# Nanobody substitutions against a bacterial cupin

The surface this nanobody covers is a patch of short strands and loops on a bacterial cupin type-1 domain-containing protein, where small residues lie among larger hydrophobic and charged ones.

Target sequence: MQRIHIDDAEGTLFPAGRRTRVLVGKDSPLQAKGFVMGRVRIFPGGSIPPHEHFNEEIYHILSGSGEMEAGNETETVRAGDTVYLDPNIPHTLRNTGGSDMEILFVYSPAGVVEHWQEELEGKR

Starting nanobody: EVQLVESGGGLVQAGGSLRLSCVASGIDLRNNFLAWYRQPPGNERDWVATIWGGNTRYADSVKGRFTVSRDNAKNTLYLQMNSLEPEDTATYYCWDLRKEIWGQGTLVTVSS

In silico complex, binder last:
């Protein structure tokens, strides 16, 4: 059995006002063959900016509230909501609340999504 | 050393206005994700406003009354506070995402 506690995952701070912590996947002692799992803290006014990838994905909202866009649909989400994101659908999540928004994400297949590096480089 | 220094706080009557400044040194604020928070006496810190790129966002309690802006030439973040209410009484802090640092705060007291 391998284990990590989120307090031991520094994660990556992104310019759009969030911190992403991969708990199963790259730079973690935990590796899965079929998926990546992690947590995102989105600061007030922050976001996961618009992007798409071939992976199917879920977001589960642990705390806070925000606006979820996927394709041409827009919905308010709050703690307890789970959102399924089809492969290749453009999506974004904005923290529209006054406190940190925490989410759990899982995507499949496993691997590194290219939009993270593009954000860090200012290309997105 | 990286520092954020807030100024412009003080005592003001309800209905009045103040402009807060946050001057940065050791860090360039251009294009950064920047925010104002406030801490009312005896309470937790509350989010007030965020500016990132050309986008601004505000807490519901201050929408229409407060405006956040940035002067890149002066490396300064501003908060224009209009139509002040006693509930706006707090120590106001600026925050920079890139270094994850706070200023020391500036006290605003709104009297009725």

Every structure and binding effect described here is computed, not measured. Numbering runs sequentially along each chain, without an antibody scheme. All substitutions are in the nanobody, and each mutant is compared with the parent, the best design so far.

## W52Y

What happens when tyrosine replaces this CDR2 tryptophan?

Prediction: Binding is stronger, and the mutant becomes the parent. Y52 still lies against the target's P15 and A16 but loses tryptophan's hydrogen bond to the P15 backbone. That bond seems dispensable, though the contacts leave the gain unexplained.

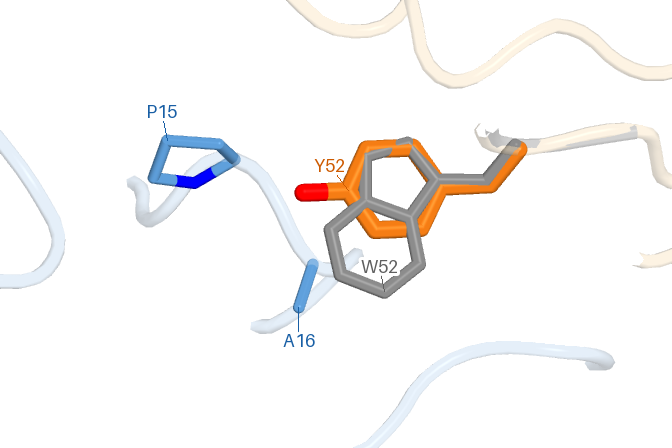
W52Y beside target P15 and A16, with the old side chain gray, the new one orange and target residues blue. Throughout, dashed lines are the polar contacts of just the one model drawn; the discussion ignores those that don't recur across predictions.

## R57Y

How does tyrosine compare with arginine here in CDR2?

Prediction: The mutant binds more tightly, and Y57 is kept. R57 touched the target's G45 but sat near its R94, another positive charge. Tyrosine packs against both, probably exchanging repulsion for useful contact.

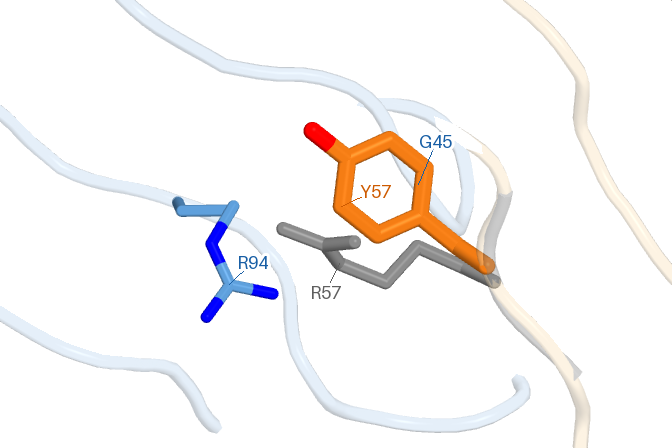
R57Y with target G45 and R94.

## R30S, G53R and R98L

What follows from one substitution in each CDR?

Prediction: Binding strengthens, and all three carry forward. Position 30 has no lasting target contact before or after. R53 hydrogen-bonds to the backbone of target R124, where glycine made no stable contact. L98 packs against target L13 and P15, whereas arginine only grazed L13. The neighboring L97 trades target P15 for G17. No single substitution can claim the gain.

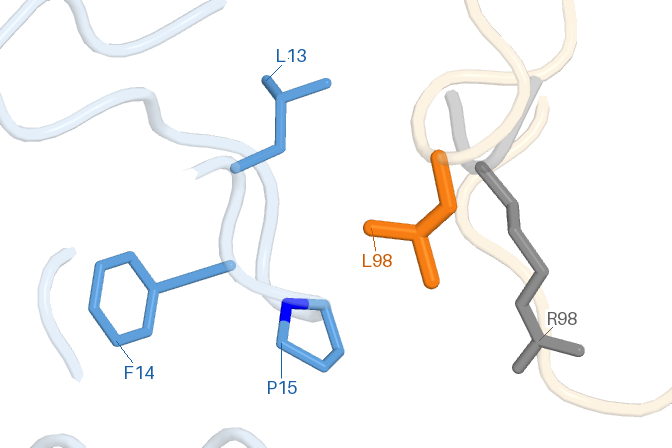
R98L with target L13, F14 and P15.

## T50I, Y52H and L98R

What if two CDR2 positions change while CDR3 regains its arginine?

Prediction: Binding is far weaker, so the parent stays. No reliable pose emerges. In the parent, T50 hydrogen-bonds to the backbone of target P44, Y52 covers target P15 and A16, and L98 meets target L13 and P15. Isoleucine cannot make threonine's bond, but any of these substitutions could contribute.

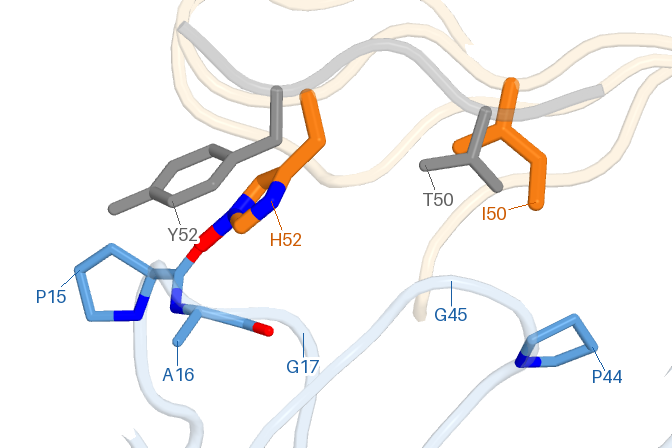
T50I and Y52H with target P15, A16, G17, P44 and G45.

## W95F

What does a smaller aromatic do at this CDR3 position?

Prediction: This mutant binds much more weakly and is dropped. Like tryptophan, F95 touches the target's F43, but the nanobody sits differently. The larger indole ring may be needed to hold the parent's orientation.

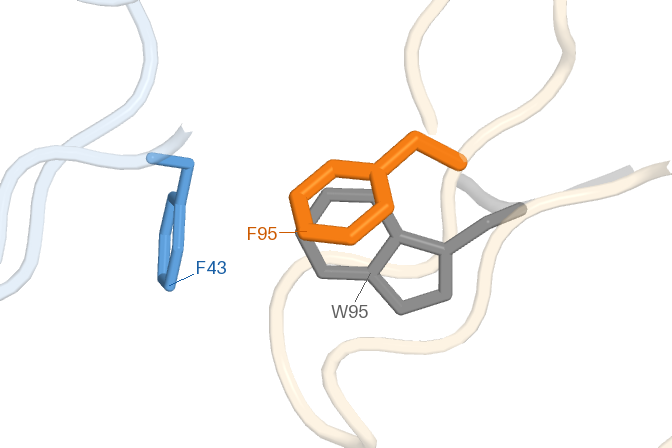
W95F with target F43.

## R53K

How does lysine compare with arginine at this CDR2 position?

Prediction: Binding is about the same, and R53 stays. Lysine keeps the charge but loses the hydrogen bond to the backbone of target R124 and finds no lasting partner. That bond apparently adds little.

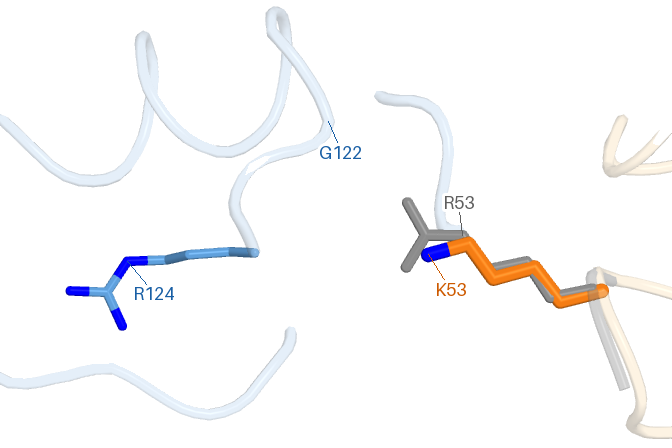
R53K with target G122 and R124.

## T50L

What is the effect of leucine in place of this CDR2 threonine?

Prediction: Binding becomes far weaker, and T50 is retained. The mutant cannot be placed with confidence. Threonine fits against the target's G45 and bonds to its P44 backbone. Leucine, like isoleucine earlier, adds bulk and removes the hydroxyl, so crowding, an unpaired backbone group or both could be responsible.

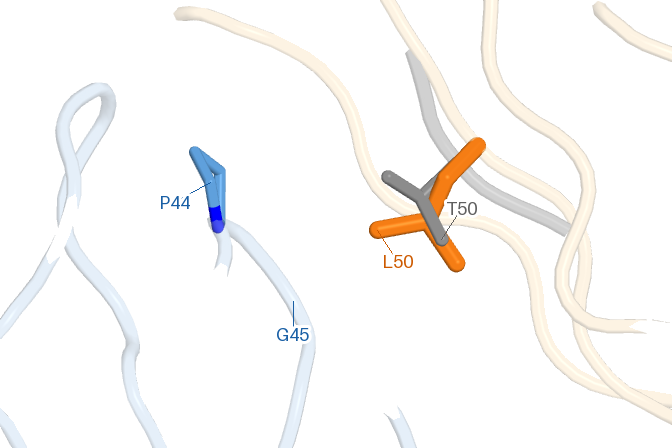
T50L with target P44 and G45.

## E100W

What comes of exchanging a CDR3 charge for a large ring?

Prediction: Binding hardly changes, and the parent keeps E100. Glutamate touches target L13 and forms a salt bridge with target R19. Tryptophan gives up the bridge, keeps L13 and reaches target F43. Meanwhile, nanobody L98 gains target F14 and L97 loses target L13. New packing may offset the lost charge pair.

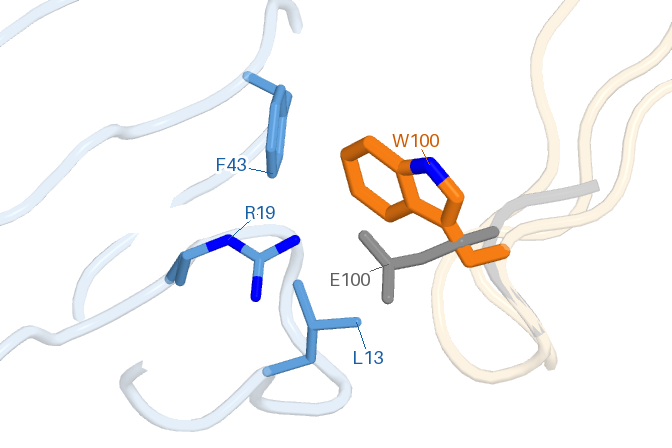
E100W with target L13, R19 and F43.

## F33W

How does a larger aromatic fare in CDR1?

Prediction: The mutant binds far more weakly and is discarded. It has no dependable pose. F33 lies against the target's A16, G17, F43, G45 and G46. Glycines let a flat ring come close to the backbone, and tryptophan is probably too large for that fit.

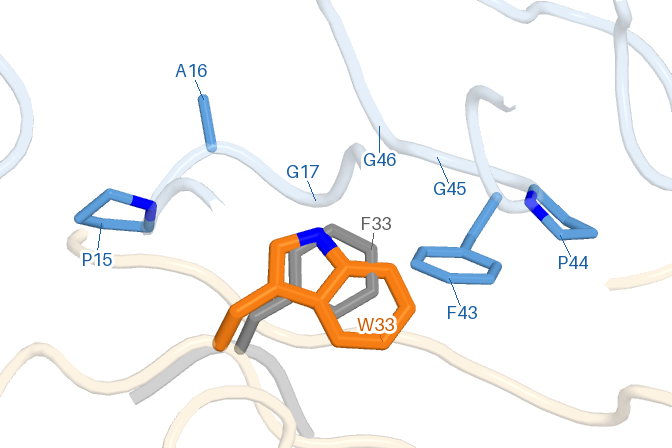
F33W with target P15 to G17 and F43 to G46.

## F33S

What about a small polar residue at the same position?

Prediction: Binding is much weaker, so F33 remains. Serine hydrogen-bonds to the target backbone at P15 and G17, including a main-chain bond with P15, but phenylalanine's packing is gone. Nanobody L97 loses target L13, and L98 shifts from target P15 to F14. The polar contacts apparently cannot replace the ring.

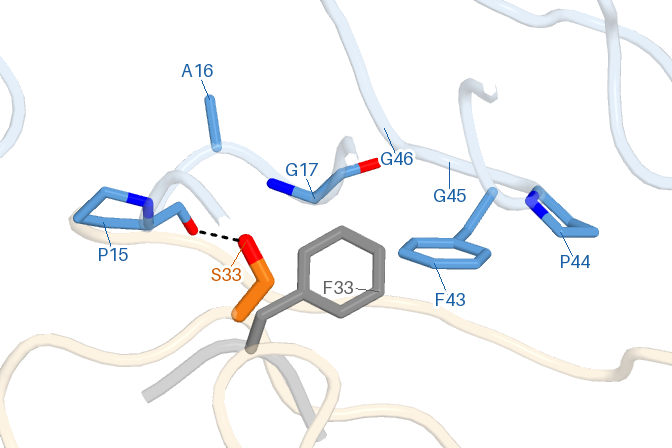
F33S with target P15 to G17 and F43 to G46.

## W95Y

How does tyrosine perform in place of the CDR3 tryptophan?

Prediction: Far weaker binding rules this mutant out. No trustworthy pose is found. With phenylalanine also falling short, the contact with target F43 seems to require tryptophan's size and shape, beyond simply being aromatic.

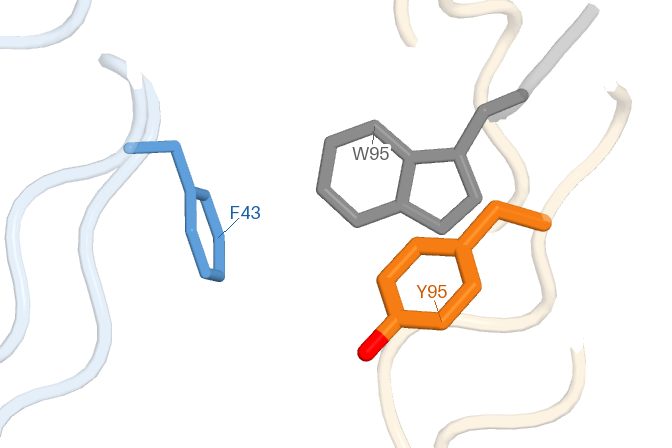
W95Y with target F43.

## Y52T

What happens when this CDR2 ring gives way to threonine?

Prediction: The mutant binds more weakly, and Y52 stays. Threonine leaves the target's P15 and A16 and only brushes its G45. Nanobody R53 also loses its bond to target R124. Both tyrosine and tryptophan reach P15, suggesting that a ring's packing is what matters here.

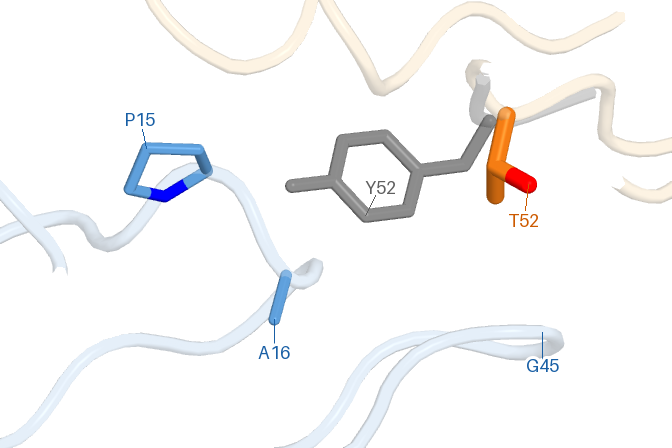
Y52T with target P15, A16 and G45.

## L97F

What does phenylalanine do in place of this CDR3 leucine?

Prediction: Binding is essentially unchanged, so L97 is kept. F97 preserves the contacts with target L13, G17 and F43 and adds R18, while nanobody L98 picks up target F14. Either hydrophobic side chain seems adequate, and more contact brings no clear benefit.

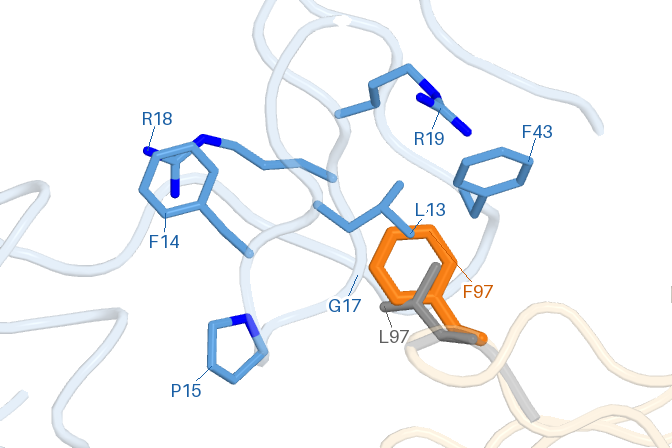
L97F with target L13 to R19 and F43.

## F33P

How does proline compare with the CDR1 phenylalanine?

Prediction: Binding is far weaker, and the parent is retained. The mutant's placement is uncertain. Proline probably cannot span the target surface between A16 and G46 as F33 does, and it may also distort the nanobody's backbone.

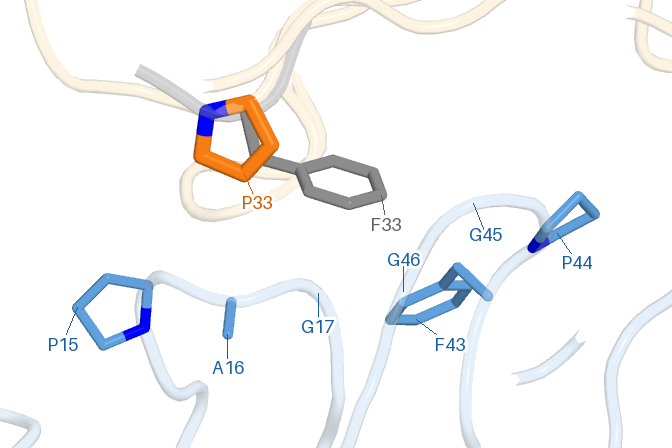
F33P, laid onto the parent's pose, with target P15 to G17 and F43 to G46.

## L98S

What changes when this CDR3 leucine becomes serine?

Prediction: The mutant binds about as tightly as the parent, which stays. Serine loses target P15 and scarcely reaches target L13, but nanobody L97 takes up the P15 contact. This compensation may explain why position 98 tolerates a small polar residue.

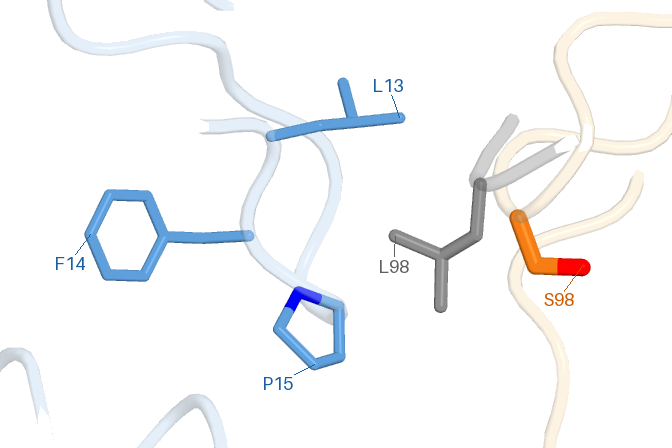
L98S with target L13, F14 and P15.

## Y52W, W95D and L97K

What results from restoring the CDR2 tryptophan and adding two charges to CDR3?

Prediction: Binding is much weaker, and none is adopted. W52 still covers target P15 and A16. D95 loses target F43, K97 keeps only F43, and nanobody L98 loses target L13. Charges probably suit this hydrophobic patch poorly, especially given the sensitivity of position 95, but the individual effects cannot be separated.

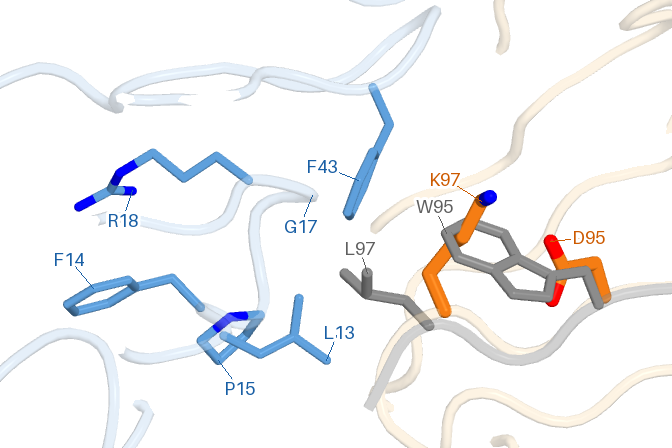
L97K and W95D with target L13 to R18 and F43.

## The resulting design

The best design carries R30S, W52Y, G53R, R57Y and R98L. It is predicted to bind far more tightly than the starting nanobody, and its interface is modelled with confidence.

Final nanobody: EVQLVESGGGLVQAGGSLRLSCVASGIDLSNNFLAWYRQPPGNERDWVATIYRGNTYYADSVKGRFTVSRDNAKNTLYLQMNSLEPEDTATYYCWDLLKEIWGQGTLVTVSS

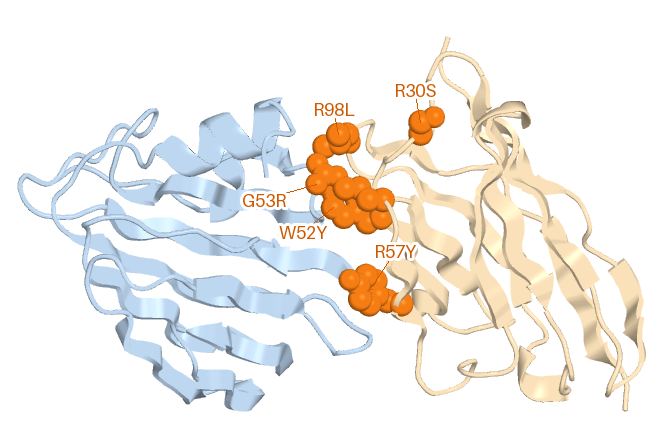
The final complex, with the target pale blue, the nanobody pale orange and side chains that differ from the start as orange spheres.

## What this target wants

The predictions favor a closely fitted core: F33 over the target's glycine-rich surface, small polar T50 at the backbone of target P44, and W95 against target F43. Framework W47 touches target P44 and G98 but is untested. Around this core, they favor tyrosine at 52 over target P15 and A16, and tyrosine at 57 beside target R94.

Nanobody position 97 accepts leucine or phenylalanine. Positions 53, 98 and 100 appear more forgiving, with lysine, serine and tryptophan respectively making little predicted difference.

The predictions argue against resizing the rings at 33 and 95, placing a bulky hydrophobe at 50, removing the ring at 52, or setting a positive charge near target R94. Charging 95 and 97 together also looks unfavorable. Extra hydrogen bonds or contacts alone do not ensure stronger predicted binding.